Interviewer: How does a nanobody grip a small site where greasy side chains lie among acidic and basic ones, and covering any polar group means taking away its water? The target is a DUF4224 domain-containing protein from Gammaproteobacteria.

Its sequence is: MANSSVLSCEELRTITGYQRAADIERCLVEQGVTVFRGRLGPWTTLDLINKAGGLTPQAQNDNVYDPDTIL

The starting nanobody is: QVQLQESGGGLVQAGGSLRLSCAASGSNFILIEADWDRQAPGKQRELVATINFSGSTYYADSVKGRFTISRDNAKNTVYLQMNSLKPEDTAVYYCNAWALLSETDVGEYWGQGTQVTVSS

In silico complex, binder last:
Amino acid sequence: MANSSVLSCEELRTITGYQRAADIERCLVEQGVTVFRGRLGPWTTLDLINKAGGLTPQAQNDNVYDPDTIL
Amino acid sequence: QVQLQESGGGLVQAGGSLRLSCAASGSNFILIEADWDRQAPGKQRELVATINFSGSTYYADSVKGRFTISRDNAKNTVYLQMNSLKPEDTAVYYCNAWALLSETDVGEYWGQGTQVTVSS
């Protein structure tokens, strides 16, 4: 399993840009990523992120204006 | 597929020490996160300590500085070293763990609990 790396809540805080566990979970679930509720916060795996098609790193970035809904 | 076996509980005098062990056995798994919880009579179950796959830890304030959680990945075993025990540490201690079984298959497992009794 080349991509079975586990991503801890701490790593997910860095990846998503959210601090609170509920916000991290919402960010992942909204992008189709299966998330598990650990005692140190939510966690997932790289394989689960890849299965969902990836993860947008930071939802608070102003450079992420509009999801492309033109279509 | 994964079984958790707890050991190390017992009766000890206040100020004493105990070491709890939680041995995980099975095939083709990776321990992700392991927890020690406790439940005293008439109280809600509370988180005592947690350790994850990268070695990050958490301790409840009531045990910080006295208890140490650790893991031996080669043995798939998690330990709780309990020092300077107090009567209020008397409880059933439970081991709980998450394990990765395959690329996307994750399981959560529980031990049966082990009694720790601290006499004053």

Designer: Shape and chemistry have to match together. The structures and binding changes here all come from computation, and none is a laboratory measurement. Residues are numbered sequentially along each chain, without an antibody scheme.

Interviewer: What does p.Asp35Gln do, in the nanobody's CDR1?

Designer: It is predicted to diminish binding. The substitution replaces an acid with a neutral amide, but neither this mutant nor the starting design docks in a reliable position, so contacts cannot explain the difference.

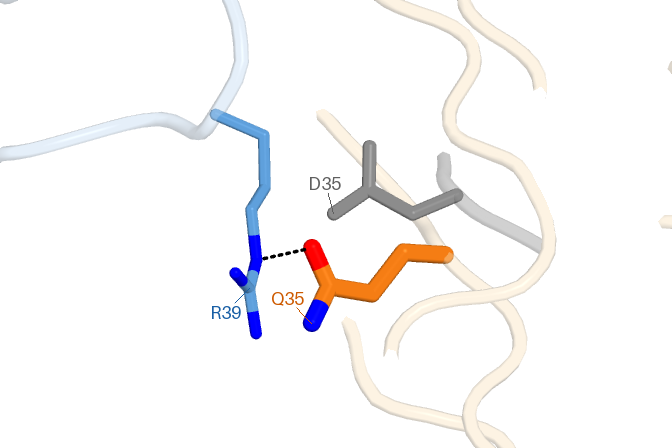
The p.Asp35Gln substitution near target Arg39, with the old side chain gray, the new one orange and target residues blue. Here and below, any dashes link polar atoms that lie close in one sampled model; only those that persist from model to model count as bonds in the text.

Interviewer: And p.Glu103Tyr, in CDR3?

Designer: Predicted affinity is about the same. With an aromatic ring in place of the acid, the docking stays uncertain, and the starting design remains the running best.

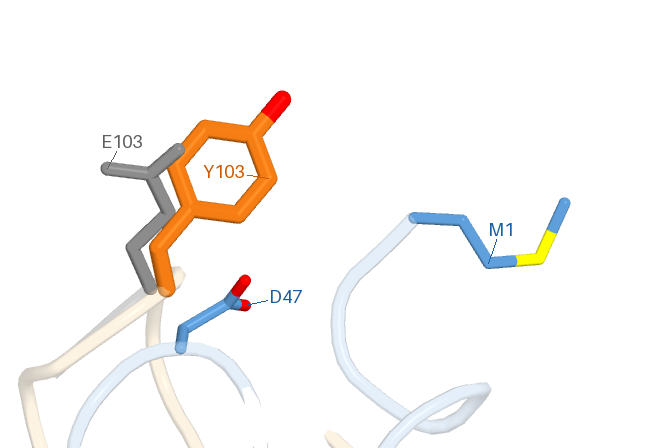
The p.Glu103Tyr substitution with target Met1 and Asp47.

Interviewer: What about p.Trp98Gln, in the same loop?

Designer: That is predicted to boost binding. The nanobody now settles into a defined pose, with Gln98 hydrogen bonding to the target's Arg37 backbone and to its Trp43. A slim amide that can both donate and accept hydrogen bonds probably suits these strand residues better than a bulky indole. This mutant becomes the running best.

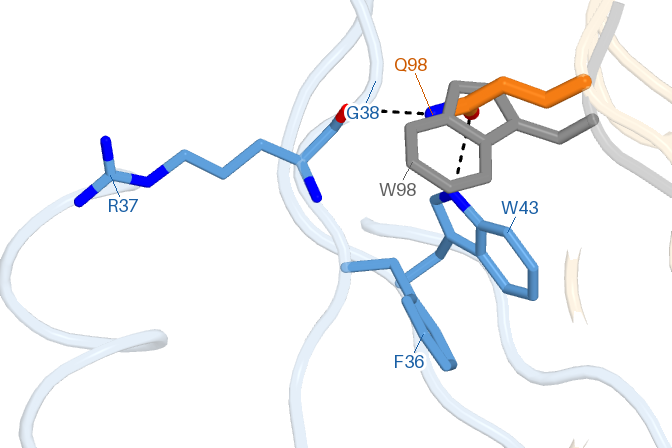
The p.Trp98Gln substitution with target Phe36, Arg37, Gly38 and Trp43.

Interviewer: How does p.Phe29Tyr fare, in CDR1?

Designer: It leaves predicted binding essentially unchanged. Phe29 only grazes the target's Met1, and tyrosine makes no lasting contact, so there seems little at stake. Phenylalanine stays.

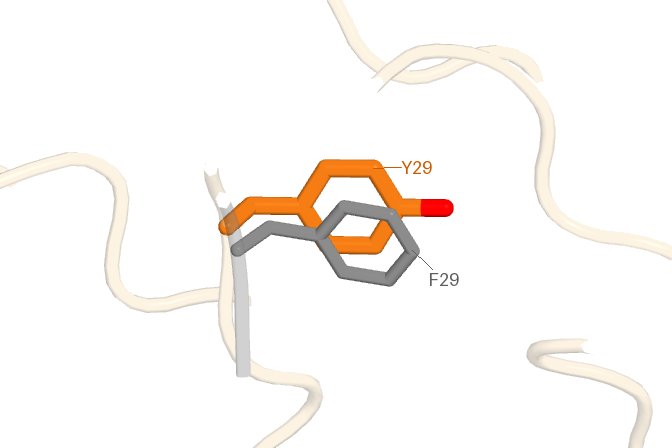
The p.Phe29Tyr substitution, with no target residue near enough to draw.

Interviewer: Suppose the CDR3 acid is shortened, with p.Glu103Asp?

Designer: That is predicted to be harmless, though no improvement. Both acids rest against the target's Asp47, so shortening the side chain leaves negative charge beside negative charge. The running best keeps glutamate.

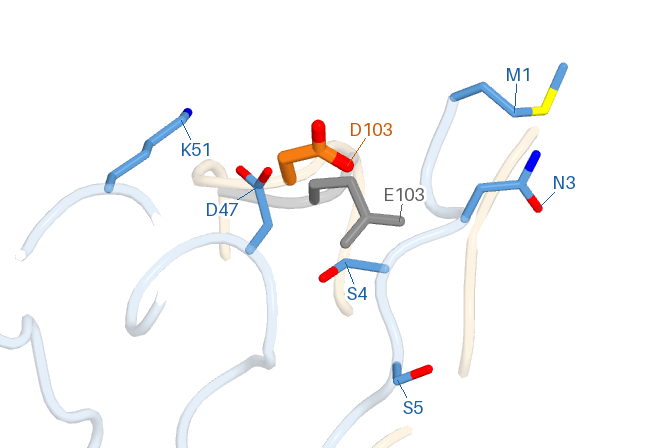
The p.Glu103Asp substitution with target residues including Asp47 and Lys51.

Interviewer: What happens with p.Thr50Val, in CDR2?

Designer: Predicted affinity increases. Thr50 lies against the target's Leu40, while valine touches both Leu40 and Arg39, and the nanobody's Phe53 picks up a contact with target Leu7. Valine has nearly threonine's shape, with a methyl replacing the hydroxyl. That plausibly suits a leucine and the hydrocarbon stem of an arginine. Val50 joins Gln98 in the running best.

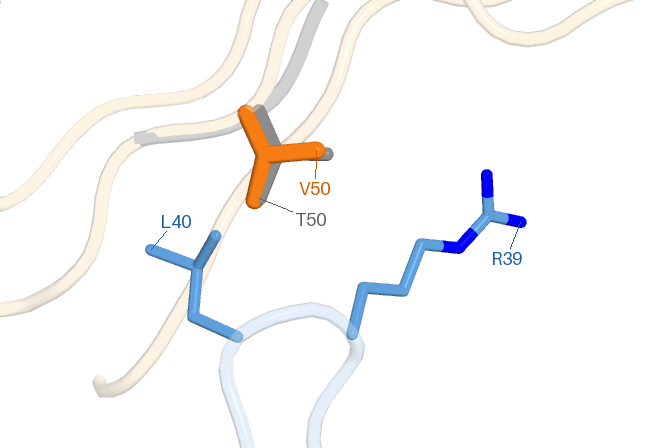
The p.Thr50Val substitution with target Arg39 and Leu40.

Interviewer: And p.Glu33Gln, back in CDR1?

Designer: The prediction hardly moves. Glu33 lies along the target's Gly38 and Arg39 and hydrogen bonds to the backbone of Arg39 and Leu40. Glutamine keeps all of this except the Leu40 bond. Meanwhile, the nanobody's Gln98 settles against target Trp43, its Glu103 moves away from Asp47, and its Thr104 leaves Leu48. The charge at position 33 looks dispensable, but the substitution is not carried forward.

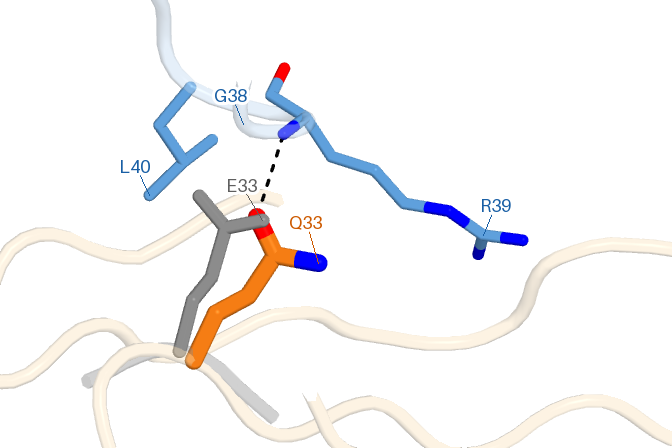
The p.Glu33Gln substitution with target Gly38, Arg39 and Leu40.

Interviewer: Does p.Glu103Asp behave differently with Val50 present?

Designer: No, it is again neutral for predicted binding. Either acid sits close to the target's Asp47, so any repulsion presumably persists.

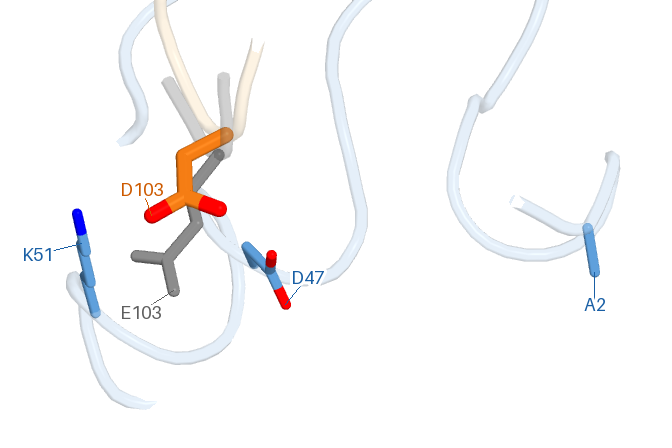
The p.Glu103Asp substitution with target Ala2, Asp47 and Lys51.

Interviewer: What comes of p.Ile32Leu, in CDR1?

Designer: A large predicted loss. Ile32 nestles against the target's Val6 and Trp43, and with leucine the nanobody no longer docks reliably. The two side chains are isomers, so shape is the likely cause: isoleucine branches at the beta carbon, next to the backbone, and leucine one carbon farther out.

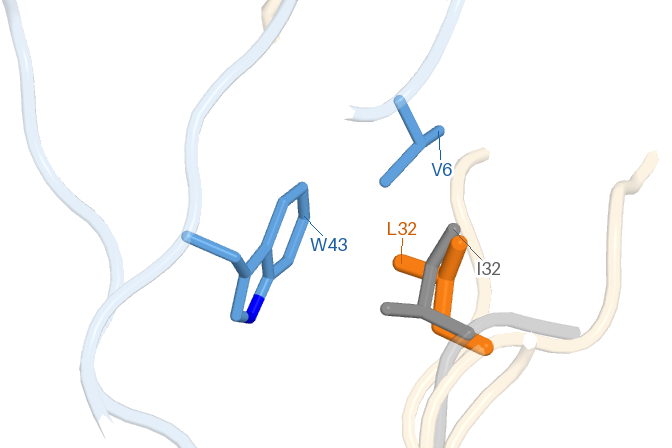
The p.Ile32Leu substitution with target Val6 and Trp43.

Interviewer: And p.Ile32Trp at that position?

Designer: It is predicted to be harmful, though less so than leucine. Tryptophan keeps the contacts with target Val6 and Trp43 and reaches Ser8, but the nanobody's Phe53 loses its hold on Val6, Leu7 and Ser8. The big ring may be crowding out its neighbor. Ile32 stays.

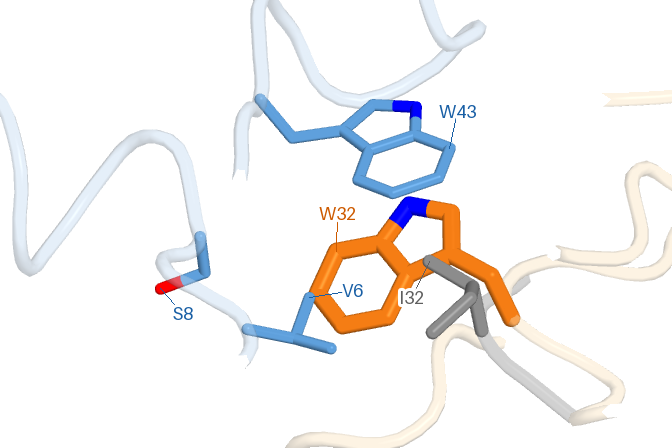
The p.Ile32Trp substitution with target Val6, Ser8 and Trp43.

Interviewer: What does p.Asp35Trp do, in CDR1?

Designer: It brings a large predicted gain. Asp35 forms a salt bridge with the target's Arg39, and tryptophan gives that up while still lying against the arginine. The nanobody's Asp37 and Leu47 also let go of Arg39, and its Thr104 draws back from Leu48. In exchange, its Asn28 meets target Met1, Asn52 hydrogen bonds to Glu10, and Gln98 presses against Trp43.

An indole can make a cation–pi interaction with arginine and costs less to strip of water than a carboxylate, which may explain the result. Glutamine here was predicted to be harmful, albeit in the starting design, so the ring probably matters beyond the removal of charge. Trp35 enters the running best.

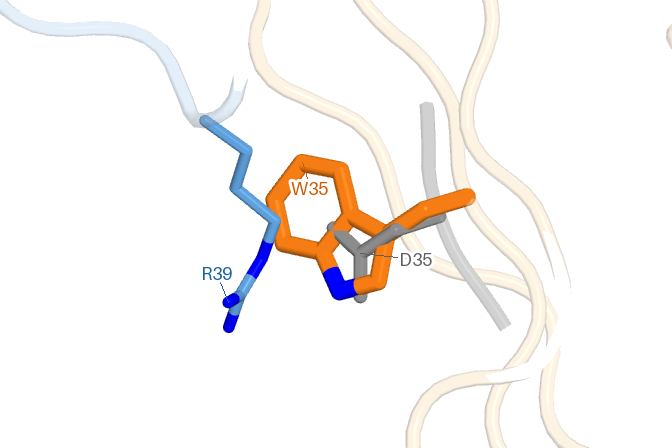
The p.Asp35Trp substitution with target Arg39.

Interviewer: How about p.Thr104Asp, in CDR3?

Designer: Predicted affinity holds about level. Either side chain merely brushes the target's Phe36 and Leu48. The nanobody's Asn28 and Asn52 lose their links to target Met1 and Glu10, which suggests that those links count for little. Threonine is retained.

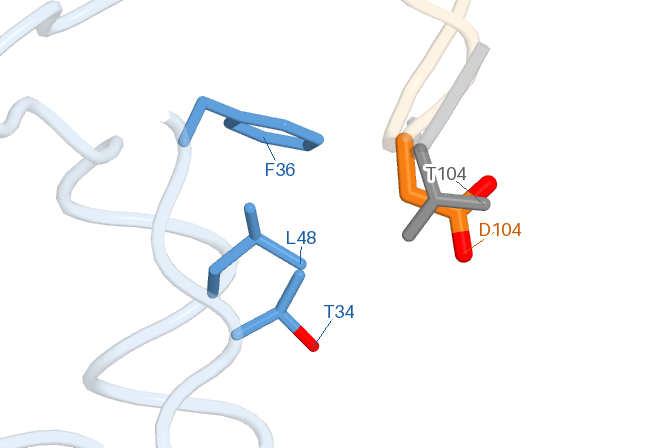
The p.Thr104Asp substitution with target Thr34, Phe36 and Leu48.

Interviewer: And p.Ser54Leu, in CDR2?

Designer: Predicted affinity decreases. Ser54 hydrogen bonds to the target's Ser8 and Glu10, whereas leucine has no hydroxyl and only skims Ser8 and Glu11. The nanobody's Asn52 and Ser56 lose their bonds to Glu10 too, and a new contact between its Glu33 and target Leu40 does not make up the difference. This acidic helix end appears to need small hydrogen bond donors, so serine stays.

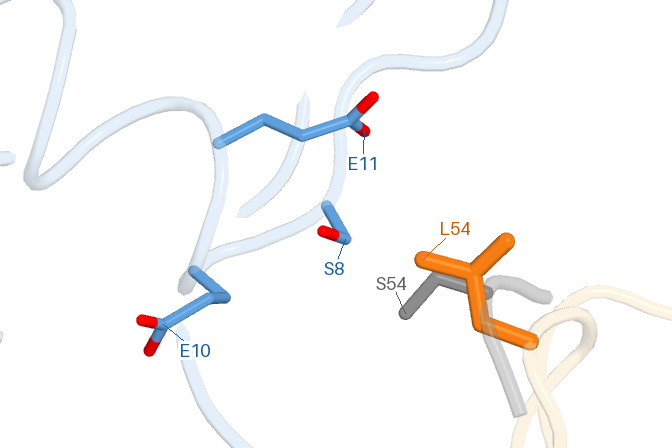
The p.Ser54Leu substitution with target Ser8, Glu10 and Glu11.

Interviewer: What is the effect of p.Ile32Val?

Designer: It is predicted to be harmless, without a gain, so the running best stands. Valine preserves the contacts with target Val6 and Trp43. Elsewhere, the nanobody's Glu108 gains a salt bridge with Arg39 and its Asn28 leaves Met1. Valine shares isoleucine's beta branch, which leucine and tryptophan lack, supporting the idea that shape matters here.

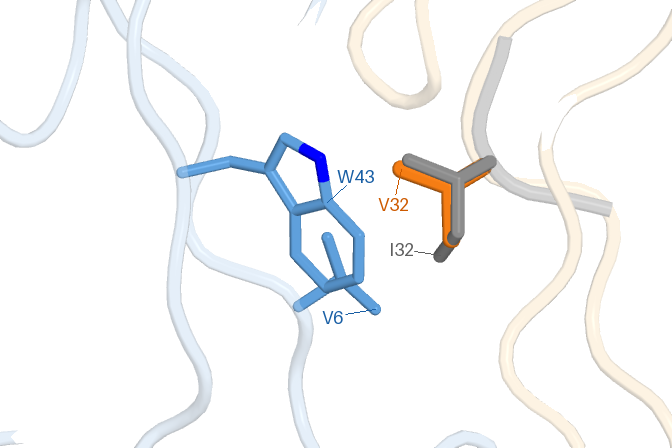
The p.Ile32Val substitution with target Val6 and Trp43.

Interviewer: And p.Ile32Leu, now that Trp35 is present?

Designer: Once more it is predicted to diminish binding sharply. Isoleucine's fit against target Val6 and Trp43 gives way to uncertain docking, so Trp35 apparently cannot compensate.

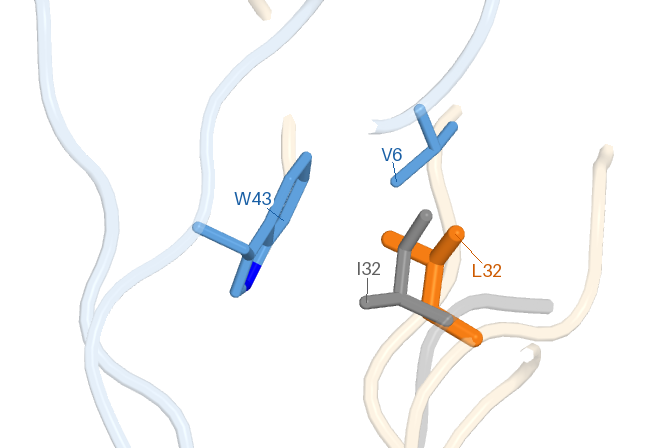
The p.Ile32Leu substitution in the Trp35 design, with target Val6 and Trp43.

Interviewer: What about p.Phe29Tyr in this running best?

Designer: There is no appreciable predicted change. Tyrosine again drops the faint touch on target Met1. The nanobody's Ile30 gains a contact with Val6, while its Asn28 and Asn52 part from Met1 and Glu10. Position 29 still looks peripheral, and phenylalanine remains.

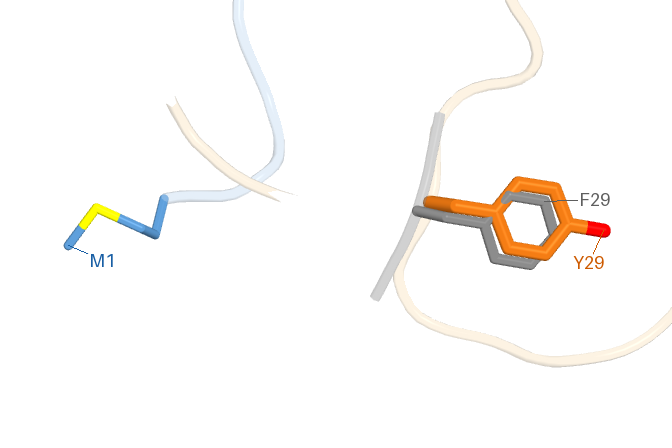
The p.Phe29Tyr substitution with target Met1.

Interviewer: Which design is best overall?

Designer: The one combining p.Trp98Gln, p.Thr50Val and p.Asp35Trp. Its predicted binding is far better than the starting design's, although confidence in the modelled interface is only moderate.

Its sequence is: QVQLQESGGGLVQAGGSLRLSCAASGSNFILIEAWWDRQAPGKQRELVAVINFSGSTYYADSVKGRFTISRDNAKNTVYLQMNSLKPEDTAVYYCNAQALLSETDVGEYWGQGTQVTVSS

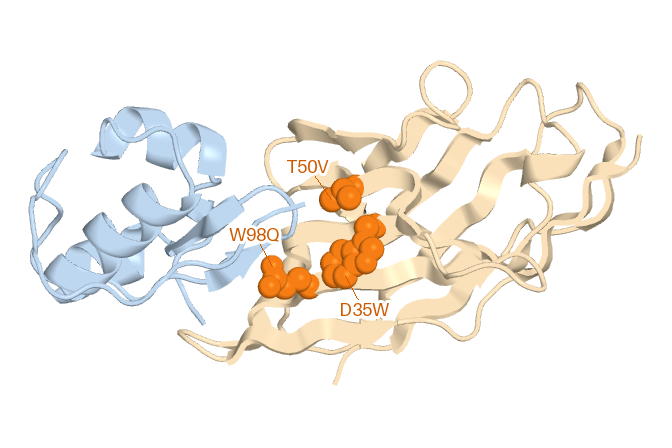
The final complex, with the target pale blue, the nanobody pale orange and the side chains that differ from the start as orange spheres.

Interviewer: So what does this target want from a binder?

Designer: The predictions favor a beta-branched hydrophobic residue at nanobody position 32, isoleucine or valine, against target Val6 and Trp43. At the target's Arg39 and Leu40 loop, they favor tryptophan at 35, valine at 50, and an acid or amide at 33 that reaches the backbone. Position 98 suits a glutamine bonding to the Arg37 backbone and Trp43, while the nanobody's Leu100 and Val106 add nonpolar cover over Trp43. Facing target Ser8 and Glu10, they favor a small donor such as serine at 54, supported by Ser56.

The substitutions tried at 29, 103 and 104 make little predicted difference, even though Glu103 pairs with target Lys51 in the final model. The predictions argue against leucine or tryptophan at 32, leucine at 54, tryptophan at 98, and keeping an acid at 35 just because it faces an arginine.